# Antibody substitutions against a DUF4351 domain-containing protein, round by round

The target is a DUF4351 domain-containing protein from Cyanophyceae: MSRKDIEVTRRLNSEKEPQAIRDAKEIEARSLILKLLNRRLGNIPDVLLSQIQALSLEQLEAVGEALLDFSTLADLERWLQGQVRG

The starting binder, an antibody Fv: VH: QVQLVQSGAEVKKPGSSVKVSCKASGGTFKNRAASWVRQAPGQGLEWMGGINLVAGTTNYAQKFQGRVTITADESTSTAYMELSSLRSEDTAVYYCARGPGDLITLLRIWGQGTMVTVSS VL: DIQMTQSPSTLSASVGDRVTITCRASRDIFYFLAWYQQKPGKAPKLLIYLAVFLSSGVPSRFSGSGSGTEFTLTISSLQPDDFATYYCQQTDKNYPLTFGGGTKVEIK

The structures and binding outcomes here are all computational estimates from predicted complexes and their interfaces; nothing has been measured. Residues are numbered sequentially along each chain, H: and L: mark the binder's heavy and light chains, and residues without a prefix belong to the target.

## H:R108I with L:D28L

Q: Is binding to the target enhanced by the variant carrying H:R108I, in CDR-H3, and L:D28L, in CDR-L1?

A: No, it is predicted to be diminished, so the starting design remains the incumbent. There, H:R108 forms a salt bridge with E65, while L:D28 has no lasting contact. The variant's pose is too uncertain to read. Isoleucine has no charge to offer E65, which probably hurts, but the round cannot separate the two substitutions.

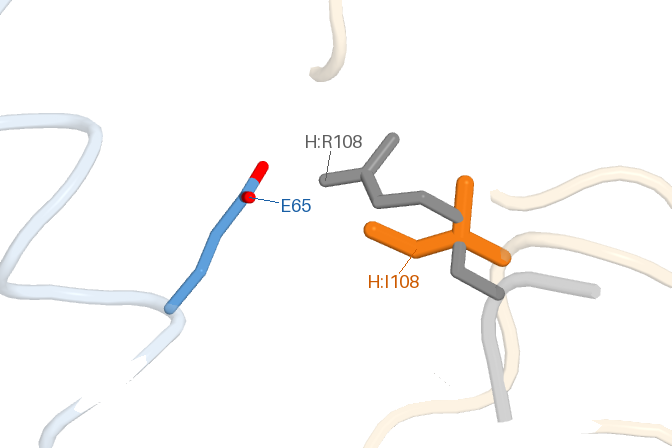
Close-up of H:R108I beside target residue E65, with the old side chain in gray, the new one in orange and the target in blue. Dashes in these pictures mark polar contacts in a single prediction; the description keeps to bonds found in a majority of the models.

## H:I104T

Q: Is binding to the target worse or better with H:I104T, in CDR-H3?

A: Neither; it is predicted to be about unchanged, and the incumbent stays. H:I104 has no steady contact. In the variant the pose shifts, and the backbone of H:T104 hydrogen-bonds to D69. H:L103 reaches E65 and L:F32 reaches L67, but L:F53 loses I33. The contacts do not show why these gains add up to so little.

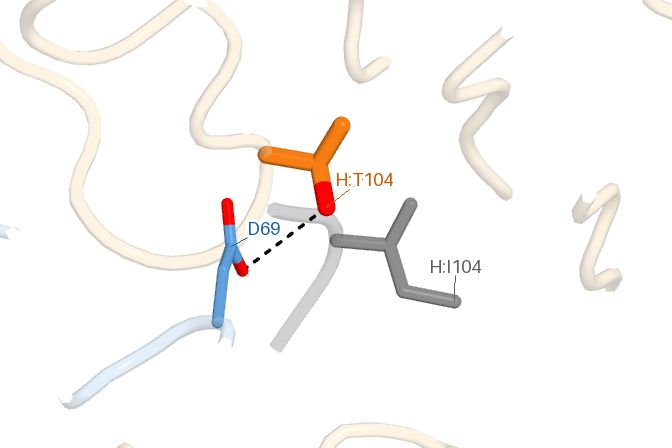
Close-up of H:I104T with target residue D69.

## L:F53I with L:D92S

Q: Is the binding of the binder to the target lower or higher after L:F53I, in CDR-L2, and L:D92S, in CDR-L3?

A: Lower, by prediction, and the incumbent stays. L:F53 sits against A29, L32, I33 and E61, whereas L:D92 only grazes R39. No trustworthy pose shows what replaces those contacts. Isoleucine is smaller than phenylalanine and lacks its aromatic ring, so it may cover this patch less well, though L:D92S could also contribute.

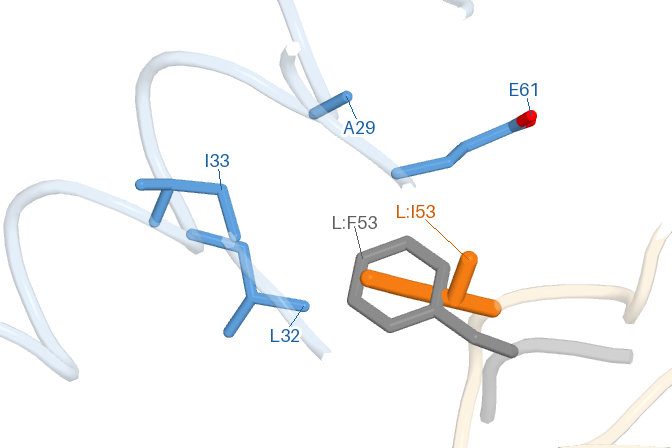
Close-up of L:F53I with target residues A29, L32, I33 and E61.

## L:I29H

Q: For binding to the target, is the L:I29H variant, changed in CDR-L1, an upgrade or a downgrade?

A: Neither; the prediction is a sideways move, and the incumbent stays. Position 29 has no steady contact before or after. Around it, L:D28 gains a salt bridge with R39, L:D92 gains one with R40, and L:F32 reaches L67. Meanwhile L:Y49 loses G64 and L:F53 loses I33. The losses may offset the new charge pairs.

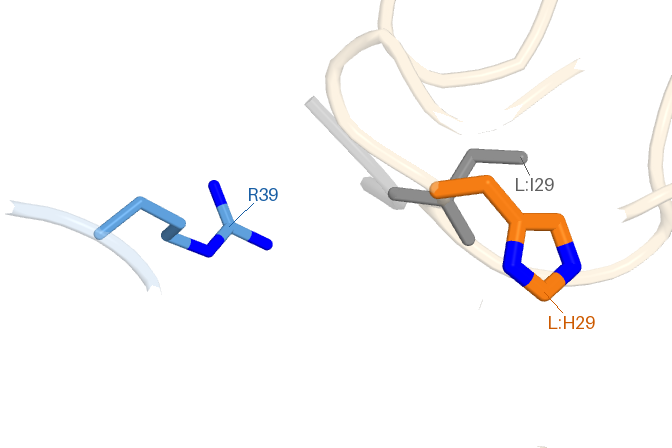
Close-up of L:I29H with target residue R39.

## H:G101Q

Q: How would binding to the target shift if the binder took on H:G101Q, in CDR-H3?

A: It would probably strengthen, and this variant becomes the incumbent, carrying H:G101Q forward. H:G101 touches nothing steadily, and H:Q101 makes only slight contact with W79. The larger changes are next door: H:L103 trades L68 for E65 and A66, and the backbone of H:I104 hydrogen-bonds to D69. The benefit may therefore come mostly through these neighbors.

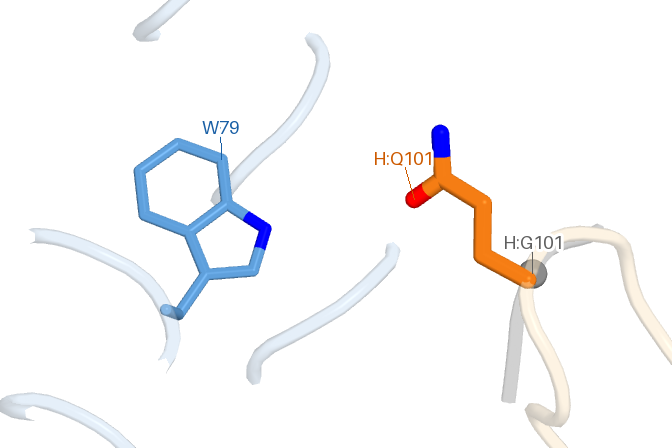
Close-up of H:G101Q with target residue W79, the old binder laid onto the new pose.

## H:D102L with L:I29V

Q: Is binding to the target enhanced by the variant carrying H:D102L, in CDR-H3, and L:I29V, in CDR-L1?

A: No, it is predicted to be greatly diminished, and the H:G101Q design stays the incumbent. Both original residues make only light contact, H:D102 with D69 and L:I29 with R39. The variant has no dependable pose, so the contacts do not explain so large a drop, nor which substitution causes it.

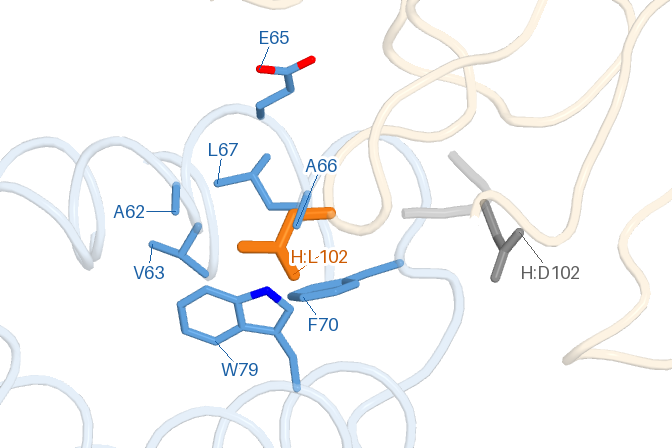
Close-up of H:D102L with target residues A62, V63, E65, A66, L67, F70 and W79, the variant laid onto the earlier design's pose.

## L:D28Q

Q: Is binding to the target worse or better with L:D28Q, in CDR-L1?

A: Much worse, according to the prediction, and the incumbent stays. The backbone of L:D28 hydrogen-bonds to R39, and L:Q28 keeps no steady contact. Glutamine also lacks the negative charge that suits an arginine neighbor, a likely part of the cost. This substitution is alone, so the drop belongs to it.

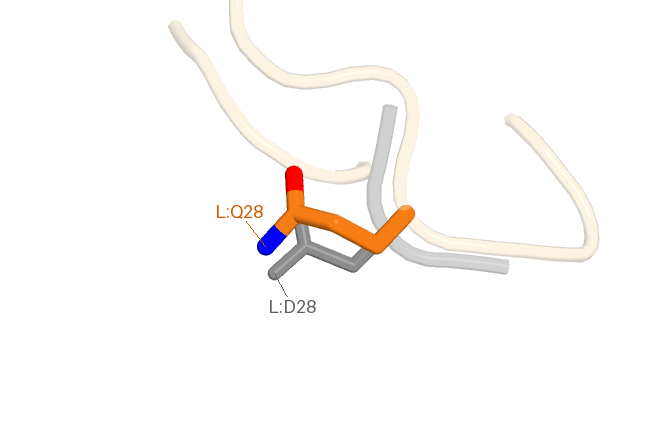
Close-up of L:D28Q, the old binder laid onto the new pose, with no target residue close enough to be drawn.

## L:T91S

Q: Is the binding of the binder to the target lower or higher after L:T91S, in CDR-L3?

A: Lower, by prediction, and the incumbent stays. The backbone hydrogen bond to R40 survives, but the contact with L68 goes. Serine lacks threonine's methyl group, which plausibly explains that loss. On the heavy chain, H:P100 also loses E65, and H:T105 loses L68 and its backbone hydrogen bond to D69.

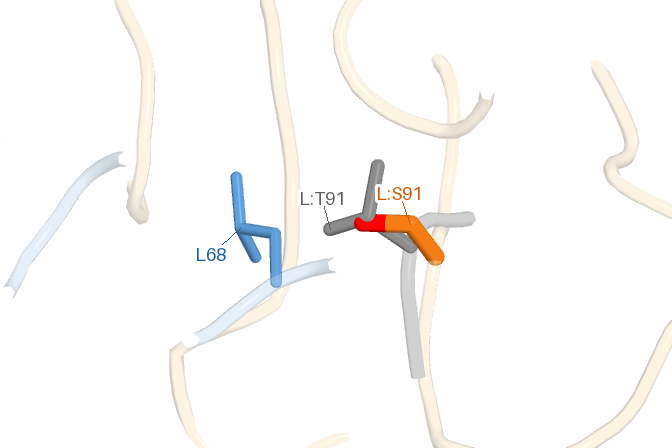
Close-up of L:T91S with target residue L68.

## H:P100I with H:R108T

Q: For binding to the target, is the variant with H:P100I and H:R108T, both in CDR-H3, an upgrade or a downgrade?

A: A steep downgrade, by prediction, and the incumbent stays. All the visible losses fall on E65: H:I100 meets it only lightly where H:P100 sat against it, H:T108 makes no salt bridge, and H:L103 lets go as well. Uncharged threonine cannot replace arginine's charge pairing, a probable factor, but the two substitutions are not separated.

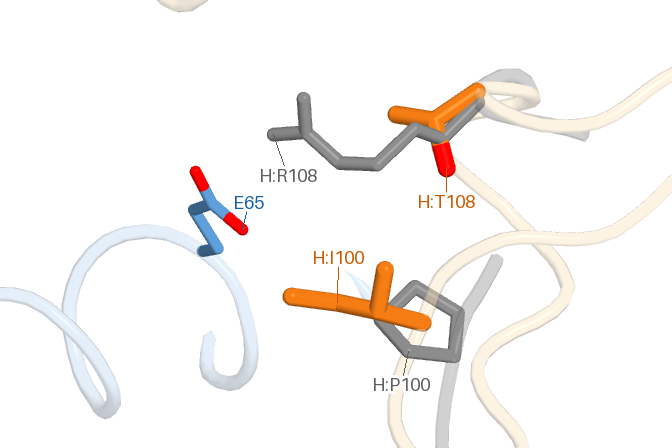
Close-up of H:P100I and H:R108T with target residue E65.

## H:L106F with L:F30I

Q: How would binding to the target shift if the binder took on H:L106F, in CDR-H3, and L:F30I, in CDR-L1?

A: It would likely weaken a great deal, and the incumbent stays. H:L106 rests against E65 and L68, and L:F30 against K35, L36 and R39. The variant's pose is too unsure to show what becomes of either set. Both residues hold real contacts, so either change, or both, could be responsible.

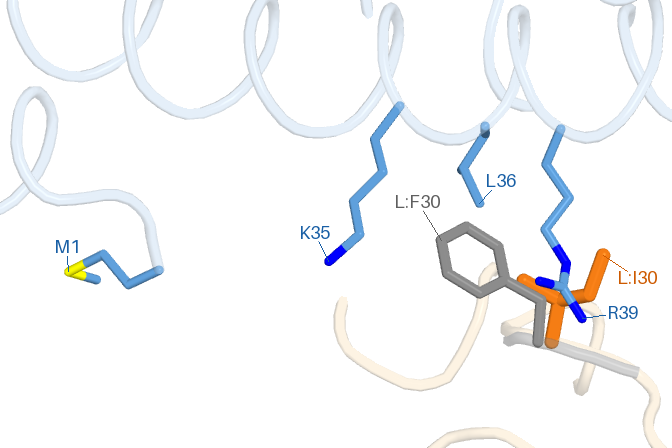
Close-up of L:F30I with target residues M1, K35, L36 and R39.

## H:L103T with L:Y31H

Q: Is binding to the target enhanced by the variant carrying H:L103T, in CDR-H3, and L:Y31H, in CDR-L1?

A: No, it is predicted to be essentially unaltered, and the incumbent stays. H:T103 keeps A66 and D69 but gives up E65. L:Y31 sits against L36, while L:H31 turns to M1. H:Q101 gains a hydrogen bond to W79, which may help balance the losses.

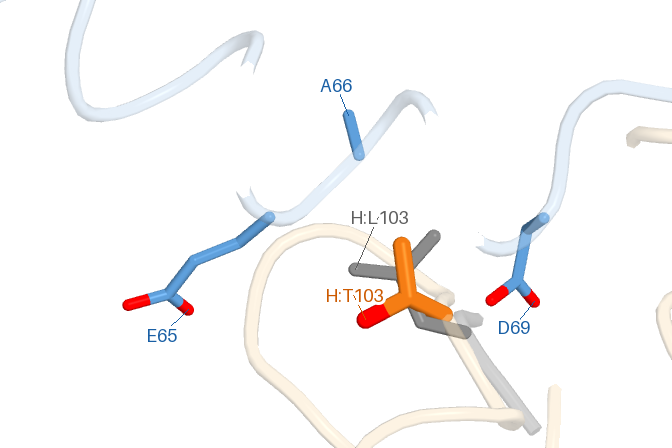
Close-up of H:L103T with target residues E65, A66 and D69.

## L:Y31H

Q: Is binding to the target worse or better with L:Y31H, in CDR-L1, made alone?

A: Worse, by prediction, and the incumbent stays. L:H31 trades L36 for L32, and L:R27 comes close to R39, where two positive charges should repel. The same substitution looked neutral alongside H:L103T, so its effect seems to depend on its company; the contacts do not settle why.

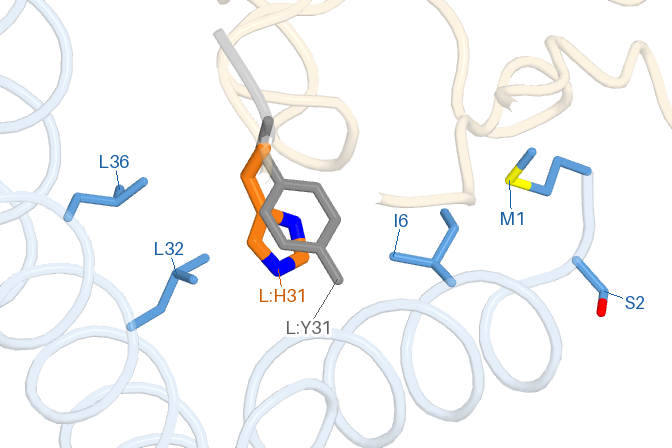
Close-up of L:Y31H with target residues M1, S2, I6, L32 and L36.

## H:L106N

Q: Is the binding of the binder to the target lower or higher after H:L106N, in CDR-H3?

A: Much lower, by prediction, and the incumbent stays. H:N106 keeps L68 but loses E65, and H:T105 loses L68 and its hydrogen bonds to D69. New contacts, H:N52 with D69 and a salt bridge from L:D28 to R39, do not make up for it. Polar asparagine is probably a poor partner for greasy L68.

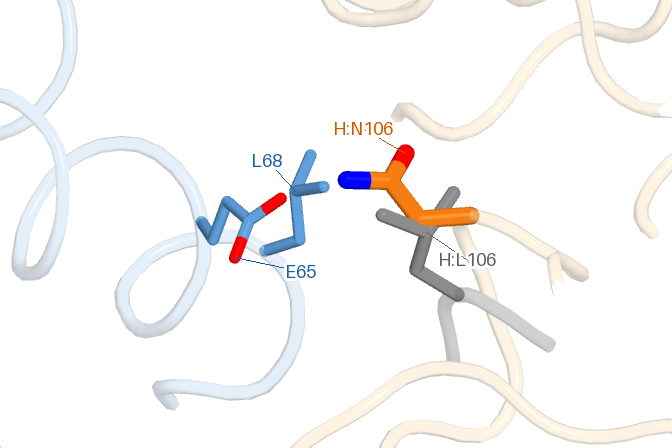
Close-up of H:L106N with target residues E65 and L68.

## L:N94E

Q: For binding to the target, is the L:N94E variant, changed in CDR-L3, an upgrade or a downgrade?

A: Neither; a sideways move is predicted, and the incumbent stays. L:N94 only brushes R40 and L68, and L:E94 has no steady contact, so its negative charge finds no partner. L:D92 also loses a salt bridge with R39, yet the prediction hardly moves, which the contacts leave unexplained.

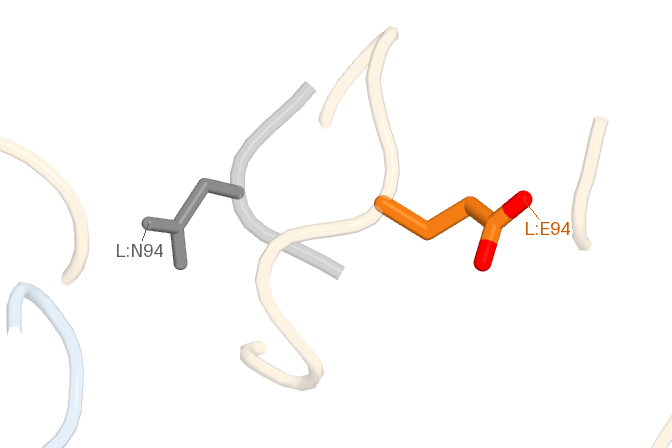
Close-up of L:N94E, the old binder laid onto the new pose, with no target residue close enough to be drawn.

## H:I104K with L:Y31M

Q: How would binding to the target shift if the binder took on H:I104K, in CDR-H3, and L:Y31M, in CDR-L1?

A: It would likely weaken, and the incumbent stays. The backbone hydrogen bond from position 104 to D69 persists. L:M31 moves from L36 to L32, and H:P100 and H:L103 both lose E65. Methionine lacks tyrosine's aromatic ring, which may matter, but the blame cannot be divided between the substitutions.

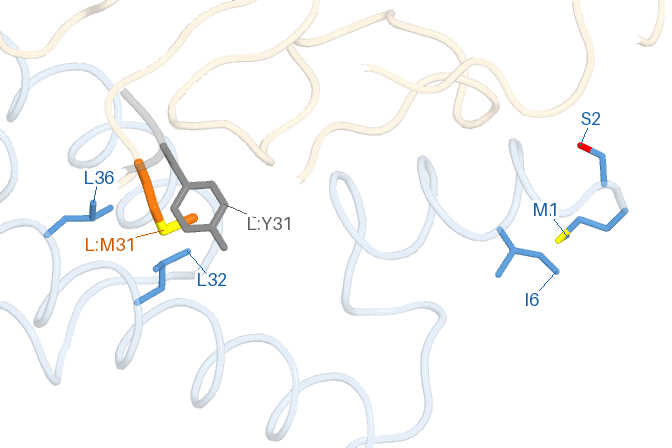
Close-up of L:Y31M with target residues M1, S2, I6, L32 and L36.

## L:F53W with L:K93N

Q: Is binding to the target enhanced by the variant carrying L:F53W, in CDR-L2, and L:K93N, in CDR-L3?

A: Yes, it is predicted to be greatly enhanced, and this variant becomes the incumbent, with H:G101Q retained. L:F53 meets only L32 in the previous incumbent; L:W53 covers A29, L32, I33, L60 and E61. L:N93 lightly touches R40, L68, F70 and S71, where L:K93 grazed R40 alone. L:D28 adds a salt bridge with R39. Tryptophan's larger aromatic surface probably helps, but the two substitutions are not tested apart.

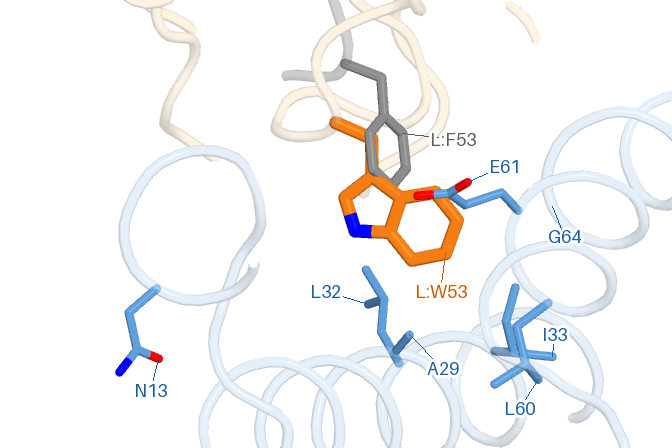
Close-up of L:F53W with target residues N13, A29, L32, I33, L60, E61 and G64.

## L:I29Y

Q: Is binding to the target worse or better with L:I29Y, in CDR-L1?

A: Much worse, by prediction, and the incumbent stays. L:I29 has only a light contact with R39, L:Y29 has none that lasts, and the pose shifts. Tyrosine's extra bulk may be hard to fit here, but the lost contact alone is too small to explain the fall.

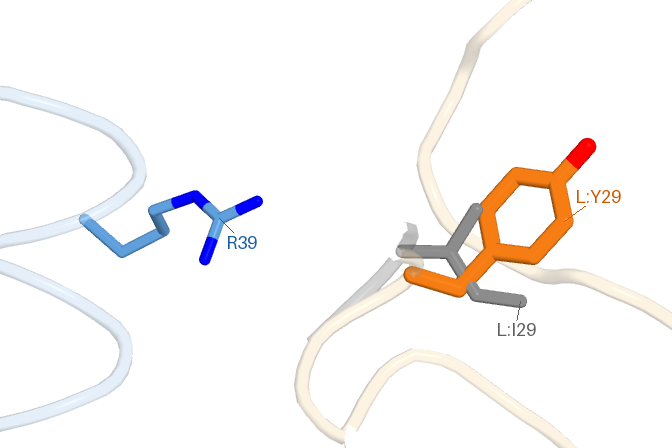
Close-up of L:I29Y with target residue R39.

## The design after the last round

Q: Which design finishes as the incumbent?

A: The one carrying H:G101Q, L:F53W and L:K93N, predicted to bind far better than the start: VH: QVQLVQSGAEVKKPGSSVKVSCKASGGTFKNRAASWVRQAPGQGLEWMGGINLVAGTTNYAQKFQGRVTITADESTSTAYMELSSLRSEDTAVYYCARGPQDLITLLRIWGQGTMVTVSS VL: DIQMTQSPSTLSASVGDRVTITCRASRDIFYFLAWYQQKPGKAPKLLIYLAVWLSSGVPSRFSGSGSGTEFTLTISSLQPDDFATYYCQQTDNNYPLTFGGGTKVEIK

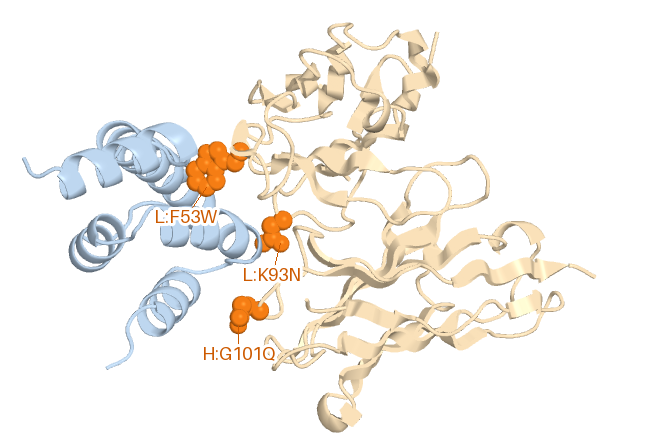
The whole final complex, with the target in pale blue, the binder in pale orange and the side chains that differ from the start as orange spheres.

## What this target wants from a binder

Q: Which positions carry the interface, and what do they need?

A: The predictions favor a broad aromatic side chain at L:53, over A29, L32, I33, L60 and E61. Tryptophan arrives with the largest gain, though beside L:K93N, and isoleucine does worse beside L:D92S. L:F30, L:Y31 and L:F32 extend the contact across L36 and R39. On the heavy chain, leucine at H:106 suits L68 and E65, and arginine at H:108 pairs with E65. L:D28 answers R39, and L:T91 holds R40 and L68.

Q: What is best avoided?

A: The predictions disfavor losing the acid at L:28, trimming L:T91 to serine, or putting asparagine at H:106; the first and last are especially costly. Both uncharged replacements of H:R108 do worse, though always with a partner substitution. L:Y31 is best kept: histidine alone does worse, despite looking neutral beside H:L103T. Position L:29 tolerates histidine but not tyrosine. Finally, a residue with little contact of its own can still matter, as H:G101Q suggests.